# A nanobody against a Halapricum BsuPI domain protein

The surface covered by this nanobody is mostly β-strand, with charged side chains lying among hydrophobic ones. It belongs to an intracellular proteinase inhibitor BsuPI domain-containing protein from Halapricum. All structures and binding outcomes here are computed predictions, with no assay behind them.

Target sequence: MATRRSRDMTLDCTLSVEQADGELSITLTATNTGSEPVELTFSDGQTIEAVAEHGSQEIWRYSEGRMFTQALRTERLAPDERLVESVTWSQPPAGGYDVRAWLCANGVDCGATAAVSP

Starting nanobody: DVQLVESGGGLVHPGGSLRLSCAASGRTSSIRTMGWFRQAPGKDREFVAAIRRSSGSTYYADSVQGRFTISRDNDKNSVYLQMNSLKPEDTAVYYCAARDYTSFSFPEGQFDYWGRGTQVTVSS

Predicted starting complex, target first:
């Protein structure tokens, strides 16, 4: 049972970051920890957003310079199901950053942060 | 652990049909997505189709949309790929794959369980 809400639909988001071949792979996992199905609606082809910050300054954003389809998408997560999405930060400059990522689902506040040092 | 076994491959003329089956066994209760990938000689493995275990939602690569149909039988922990209007370009080894979560994308690296594959050959 999620500690945030009793009986409400509850999404828990976690973030993992893997580094290989000069890239960071940023993976957000949204888990339905509640007892009811959760309906997720996305207004376009962007499922997650991710940003990297150095000293509170945003230095990278996944969506910058990208085009997304303008189609409404819906996904239903049953209890204990997970939605997993990944994006890539190519050739990140060396340094310490906080990476934040979150679901772009309408009306949903689900995200996480991880510190990275490429 | 999860094991996937494919069957139903073979040789067929262009325009023909073939039905692939994949049975899952072992710790199958965690499986959320099952699907098919294919690999032609000398080419990368590519996504073909997937189905969600719970909702039955289906997803197809553009190259097979309208010709292939994925379906499921949850009681038998099985999925099926009905392949119609087959073309020589569909010739490949077809692999069943599974993962324990859902996603709107189907990169092969996100599938942890794989069958040994079954050969499909479309030739005159």
């Amino acid at each position: 049972m999620a500690t945030r809400r009793s009986r409400d639909m509850t999404l828990d988001c976690t973030l993992s970051v893997e580094q290989a071949d000069g890239e960071l792979s940023i993976t957000l996992t949204a888990t339905n920890t509640g007892s009811e199905p959760v309906e997720l609606t996305f207004s376009d082809g962007q499922t997650i957003e991710a940003v990297a910050e150095h000293g509170s300054q945003e230095i990278w954003r996944y969506s910058e310079g990208r085009m997304f389809t303008q189609a409404l998408r819906t996904e239903r997560l049953a209890p204990d199901e997970r939605l997993v999405e990944s994006v890539t930060w190519s050739q990140p400059p060396a340094g310490g950053y906080d990476v934040r990522a979150w679901l772009c689902a309408n009306g949903v506040d689900c995200g996480a942060t991880a510190a990275v040092s490429p | 652990d999860v094991q996937l076994v494919e069957s139903g491959g073979g040789l067929v003329h262009p325009g023909g049909s073939l039905r692939l089956s994949c049975a899952a066994s072992g710790r199958t209760s965690s499986i959320r997505t099952m699907g098919w990938f294919r690999q032609a000689p000398g080419k990368d493995r590519e996504f073909v189709a997937a189905i969600r275990r719970s909702s039955g939602s289906t997803y197809y690569a553009d190259s097979v949309q309208g010709r292939f149909t994925i379906s499921r039988d949850n009681d038998k922990n099985s999925v099926y790929l009905q392949m119609n209007s087959l073309k020589p370009e569909d010739t490949a080894v077809y692999y069943c794959a599974a993962r324990d979560y859902t996603s709107f994308s189907f990169p092969e690296g996100q599938f942890d369980y794989w069958g040994r594959g079954t050969q499909v050959t479309v030739s005159s």

Numbering runs sequentially along each chain, without an antibody scheme. Mutations are always in the binder, and each mutant is built on and compared with the incumbent, the best design so far.

## CDR2 beside the target's glutamates

R52N replaces a CDR2 arginine that forms salt bridges with the target's Glu75 and Glu81, rests against Glu75 and hydrogen-bonds to the Arg76 backbone. With this mutation, the nanobody is predicted to bind better, and the mutant becomes the incumbent. Asn52 lies against Glu75 and hydrogen-bonds to it, while binder Ser55 gains a bond to Glu75 and Ser54 meets target Arg76. The shorter side chain may let the loop settle closer.

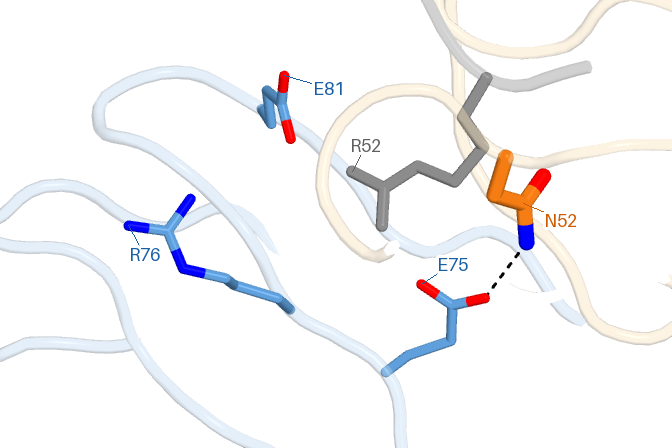
R52N beside target Glu75, Arg76 and Glu81, with the old side chain gray, the new one orange and target residues blue. Throughout, dashed lines are the polar contacts of just the one model drawn; some don't hold up in repeat predictions, and the text doesn't count them.

## CDR3 along the target strand, and its neighbours

S103F changes a CDR3 serine that hydrogen-bonds to target Glu85 and the backbone of Val84. The predicted effect on binding is a large reduction. No reliable complex emerges, perhaps because the ring cannot make those bonds and needs much more room.

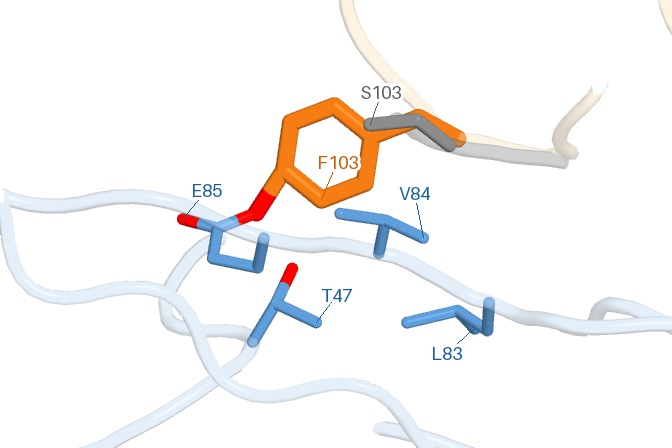
S103F with target Thr47, Leu83, Val84 and Glu85.

D100F with S103Q alters the same serine and the aspartate that pairs with target Arg82. Once both are made, the modelled interaction is severely undermined. The binder has no dependable placement. Losing the salt bridge and lengthening residue 103 could each contribute.

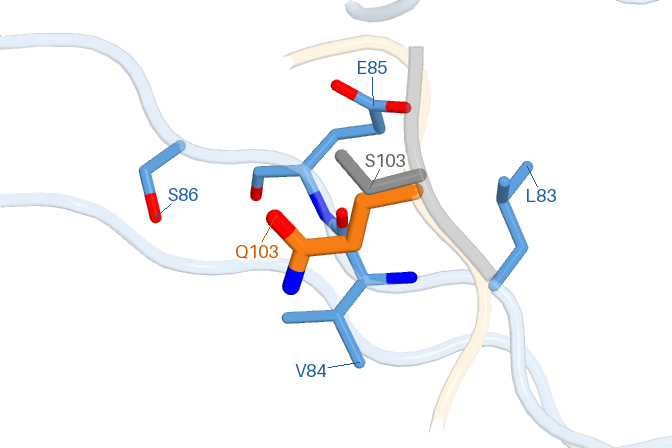
S103Q overlaid on the incumbent's pose, near target Leu83, Val84, Glu85 and Ser86.

S103W puts tryptophan in place of the serine bonded to target Val84 and Glu85. All told, this mutant is expected to bind far more weakly. Its pose is uncertain too, consistent with a tight space beside the strand.

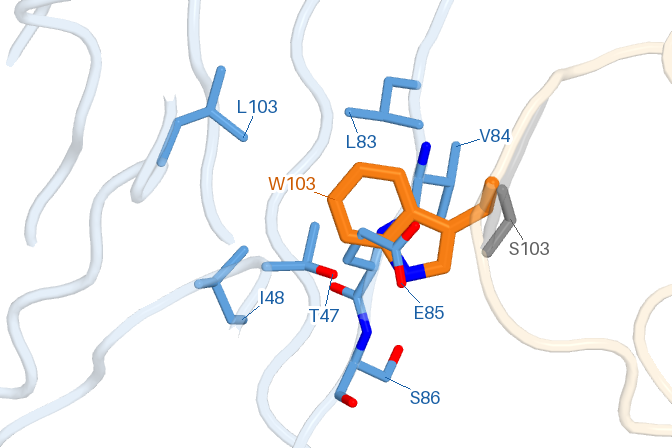
S103W overlaid on the incumbent's pose, with target residues including Thr47, Leu83, Val84 and Glu85.

R32F with S105Q replaces a CDR1 arginine salt-bridged to target Glu81 and a CDR3 serine that only grazes Glu85. Incorporating them is predicted to boost affinity, and both carry forward. Phe32 still lies against Glu81, without the charge pair. Gln105 reaches Glu85, packing and hydrogen-bonding there, and also bonds to the Ser86 backbone. That extra reach is a plausible source of the gain, though neither mutation is tested alone.

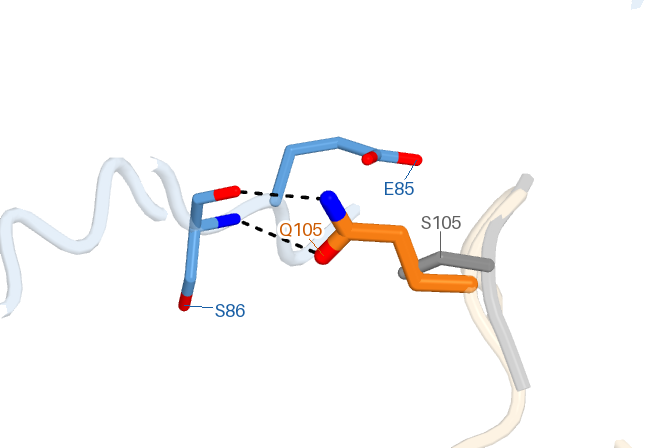
S105Q beside target Glu85 and Ser86.

S103R exchanges the serine that bonds to target Val84 and Glu85 for a long cation. The computed verdict: probably far looser than the incumbent. No credible pose appears, despite the nearby negative charge. Since phenylalanine and tryptophan fare similarly, size seems to matter more here than charge.

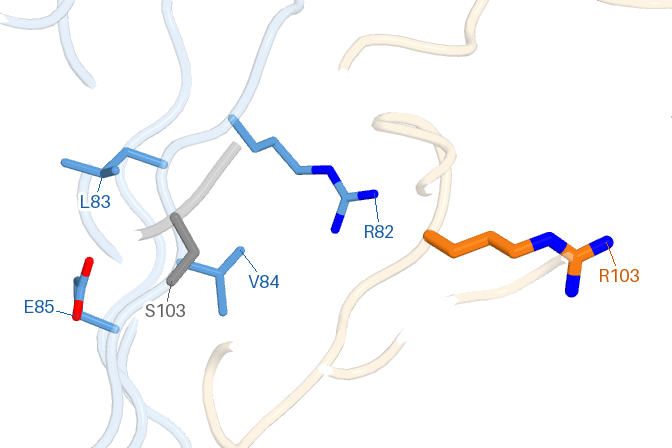
S103R overlaid on the incumbent's pose, along target Arg82, Leu83, Val84 and Glu85.

S54I accompanies F104H. Ser54 touches target Arg76 and hydrogen-bonds to Glu81, while Phe104 nestles among target Phe42, Thr47, Arg73, Glu75, Leu83 and Glu85. If both are changed, the nanobody is predicted to bind far worse. The complex is not placed reliably. A smaller, more polar ring may suit that pocket poorly, but the lost serine hydroxyl could also matter.

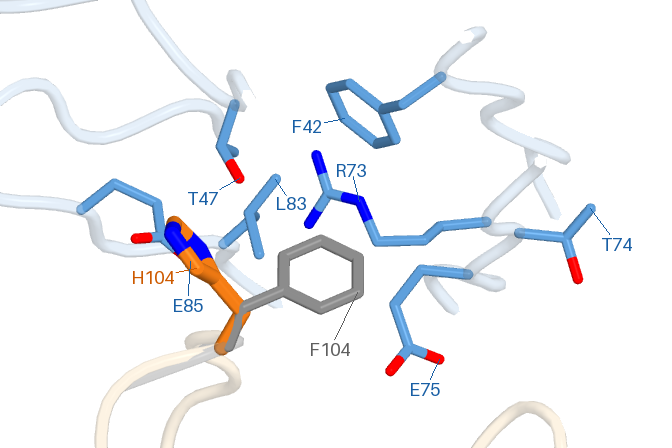
F104H overlaid on the incumbent's pose, among target residues including Phe42, Thr47, Arg73 and Leu83.

D100E with Y101W enlarges both the aspartate paired with target Arg82 and the tyrosine lying across Arg82 and Val84. The predicted effect, judged against the incumbent, is a reduction in binding. Trp101 keeps the tyrosine's contacts, but Glu100 hardly reaches Arg82. The salt bridge may depend on side-chain length as well as charge.

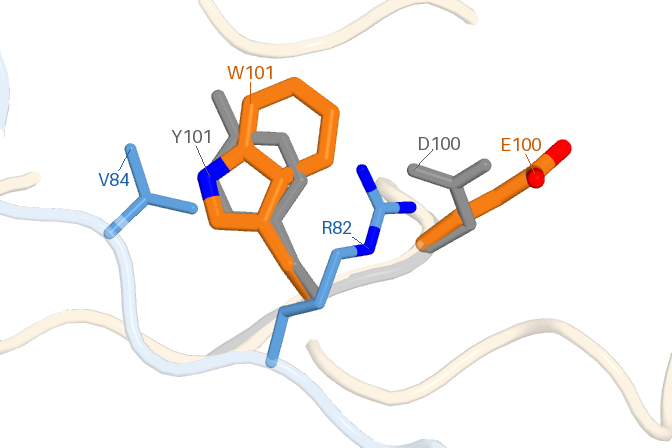
Y101W and D100E beside target Arg82 and Val84.

F32G, D100I and Y101S together replace the binder's contacts with target Glu81, Arg82 and Val84 at those positions. Once they are made, the modelled interaction is greatly weakened. No trustworthy pose remains. Aromatic packing and a salt bridge disappear together, so the cost cannot be assigned to one mutation.

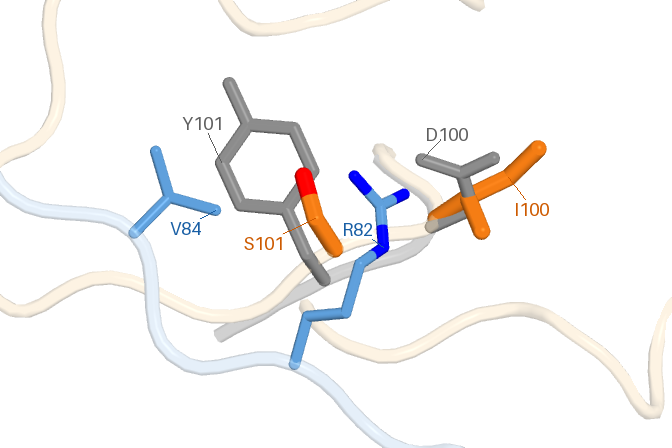
Y101S and D100I overlaid on the incumbent's pose, beside target Arg82 and Val84.

## The loops around target Glu75, Glu81 and Leu83

F32R, T102V and D112L come as a set. Phe32 rests on target Glu81, and Asp112 has no lasting target contact. Thr102 touches target Glu75 and Leu83, and its backbone pairs with those of Arg82 and Val84. All told, this mutant is predicted to bind more strongly, and it becomes the incumbent.

Arg32 restores the Glu81 salt bridge, and Val102 keeps the backbone pairing and the Leu83 contact. Binder Ser57 gains a hydrogen bond to Glu75, and the Asp100 backbone gains one to Arg82. Meanwhile Asn52 stops packing on Glu75, and Ser54 loses its hold on Arg76 and Glu81. The restored charge pair and a nonpolar partner for Leu83 may both help. Leu112 makes no stable contact, so its role is unexplained.

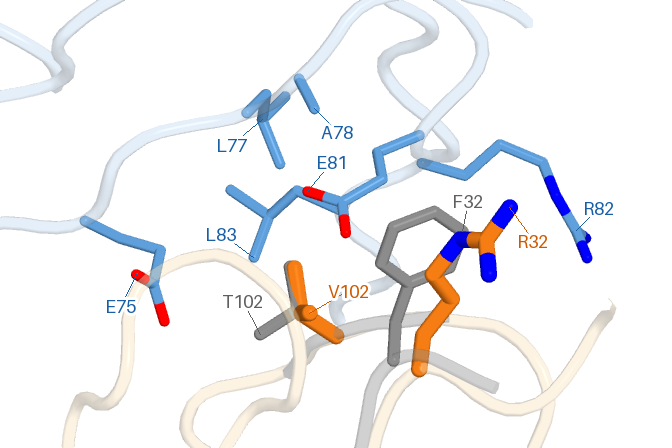
T102V and F32R with target residues including Glu75, Leu77, Glu81 and Leu83.

S54R changes a serine that now only brushes target Arg76, Ala78 and Glu81. Incorporating it is expected to leave affinity about the same, so the incumbent stays. Arg54 leans on Glu81 without forming a salt bridge, suggesting that this peripheral position has little to add.

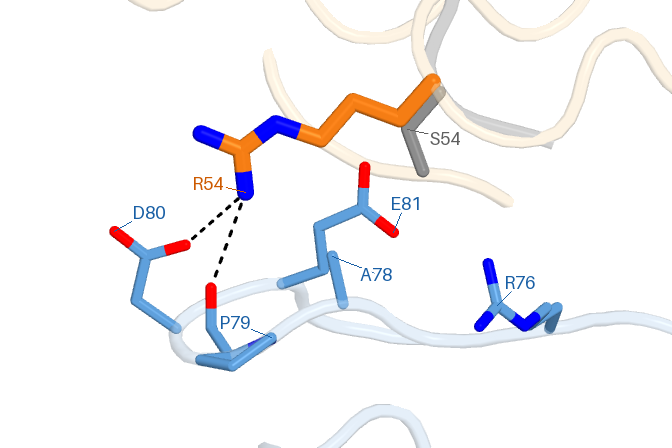
S54R near target Arg76, Ala78, Pro79, Asp80 and Glu81.

N52R, V102S and Q105S replace the asparagine bonded to target Glu75, the valine against Leu83 and the glutamine against Glu85 and Ser86. The computed verdict: probably much looser than the incumbent. Arg52 regains its original salt bridges, but binder Arg32 loses its own to Glu81. Ser102 and Ser54 bond to Glu81, while Leu83 loses its contact with residue 102, Ser105 scarcely meets Glu85, and binder Phe104 leaves Arg73. The new polar contacts apparently do not repay the lost packing.

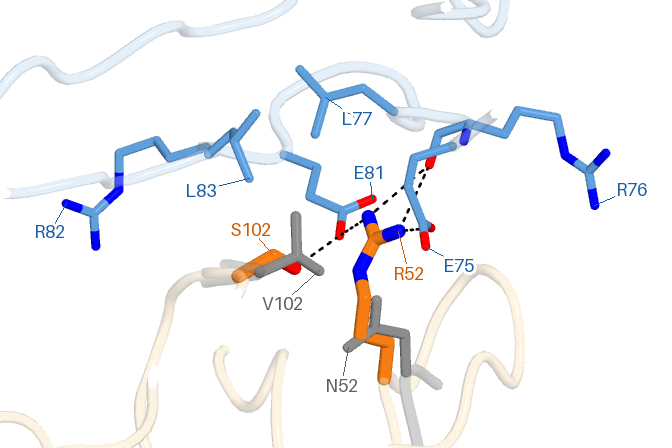
V102S and N52R with target residues including Glu75, Arg76, Glu81 and Leu83.

V102M with F104Y alters the valine on target Leu83 and the phenylalanine in the pocket beside it. If both are made, the nanobody is predicted to bind far worse. Met102 touches Glu75, Leu77 and Leu83, while Tyr104 keeps the pocket contacts except Arg73. Binder Ser54 and Gln105 even gain hydrogen bonds. These contacts do not explain so large a drop, though crowding is possible.

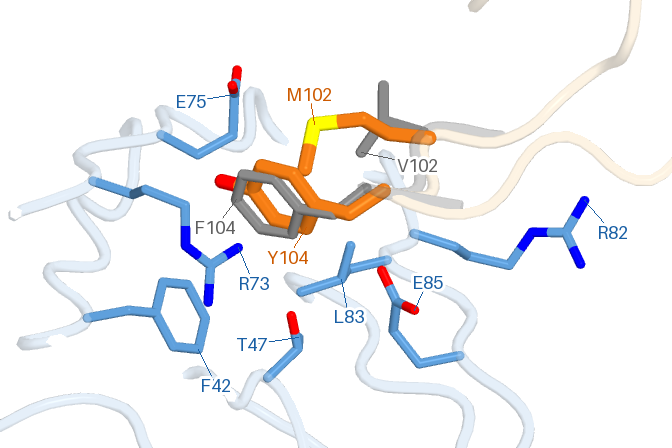
F104Y and V102M among target residues including Phe42, Thr47, Arg73 and Leu83.

V102S alone swaps the valine resting on target Leu83 for serine. Its predicted effect on binding is a large reduction. The backbone pairing survives, but Ser102 touches Glu75 instead of Leu83. Binder Ser57 and Tyr59 lose their hydrogen bonds to Glu75, although Ser55 now packs there and Ser54 bonds to Glu81. Threonine and valine both reach Leu83, so their branched shape probably helps seat the loop.

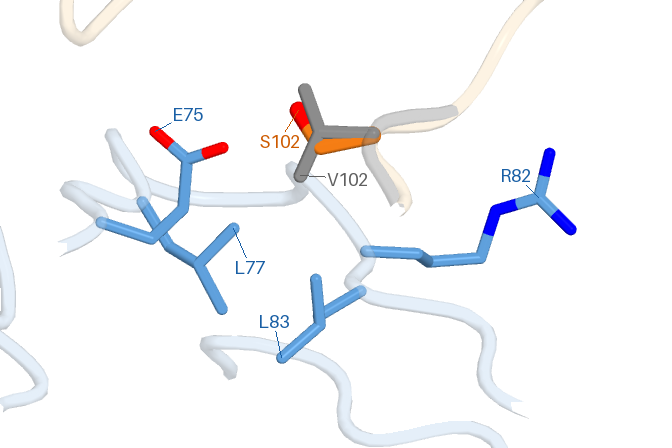
V102S with target Glu75, Leu77, Arg82 and Leu83.

S55D, Y101F and V102Y change the serine bonded to target Glu75, the tyrosine on Arg82 and Val84, and the valine on Leu83. Once they are made, the modelled interaction is undermined. Phe101 keeps its contacts, while Tyr102 trades Leu83 for Glu75, Leu77 and Glu81. Asp55 brings a negative charge close to Glu75, which gains a bond from binder Ser54 but loses Ser57, Tyr59 and Phe104. Repulsion and the lost Leu83 packing are both likely costs.

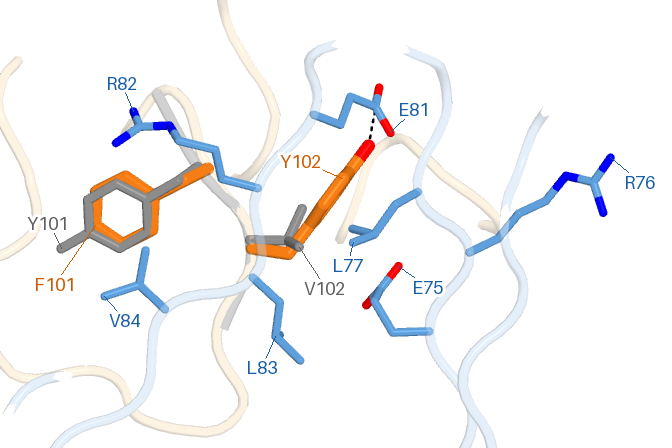
V102Y and Y101F with target residues including Glu75, Leu77, Glu81, Arg82 and Val84.

D100S with F104Q replaces the aspartate paired with target Arg82 and the ring in the pocket. All told, this mutant is expected to bind far more weakly. Ser100 offers Arg82 only a hydrogen bond. Gln104 bonds to Arg73 and Glu75 but no longer touches Phe42 or Leu83, and binder Ser57 releases Glu75. Hydrogen bonds seem a poor exchange for a salt bridge and hydrophobic burial.

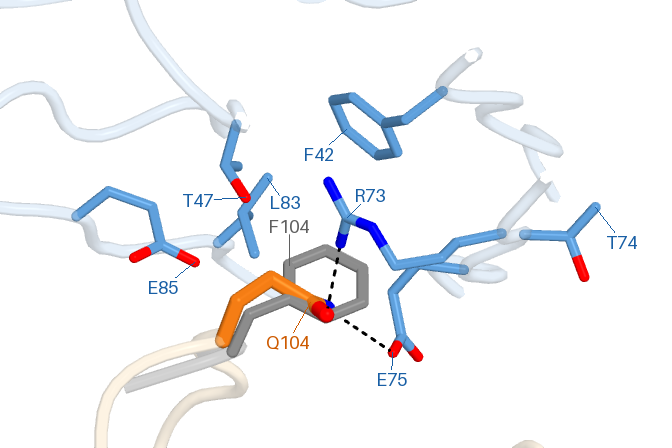
F104Q among target residues including Phe42, Arg73, Glu75 and Leu83.

## The whole interface

The best design carries R52N, T102V, S105Q and D112L, with position 32 back to arginine. It is predicted to bind far better than the starting nanobody, and its modelled interface is confident.

Final nanobody: DVQLVESGGGLVHPGGSLRLSCAASGRTSSIRTMGWFRQAPGKDREFVAAINRSSGSTYYADSVQGRFTISRDNDKNSVYLQMNSLKPEDTAVYYCAARDYVSFQFPEGQFLYWGRGTQVTVSS

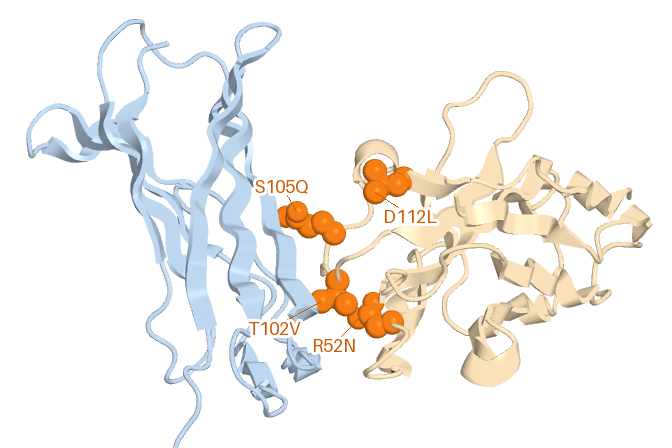
The final complex, with the target pale blue, the binder pale orange and side chains that differ from the start as orange spheres.

The predictions favor a CDR3 that pairs its backbone with the target strand at Arg82 and Val84. Along it, they favor Asp100 opposite Arg82, an aromatic residue at 101 over Arg82 and Val84, and a compact branched residue at 102 against Leu83. Serine suits 103, phenylalanine at 104 fills the pocket by target Phe42 and Leu83, and glutamine at 105 extends the contact to Ser86. Around this core, the favored design offers target Glu75 neutral hydrogen-bond donors at binder positions 52, 55, 57 and 59, and pairs binder Arg32 with Glu81.

The clearest things to avoid, according to the predictions, are bulk at 103 and shrinking 102 to serine. On the weaker evidence of combined mutations, they also disfavor replacing Asp100, making 104 more polar, enlarging 102 and placing an acid next to target Glu75.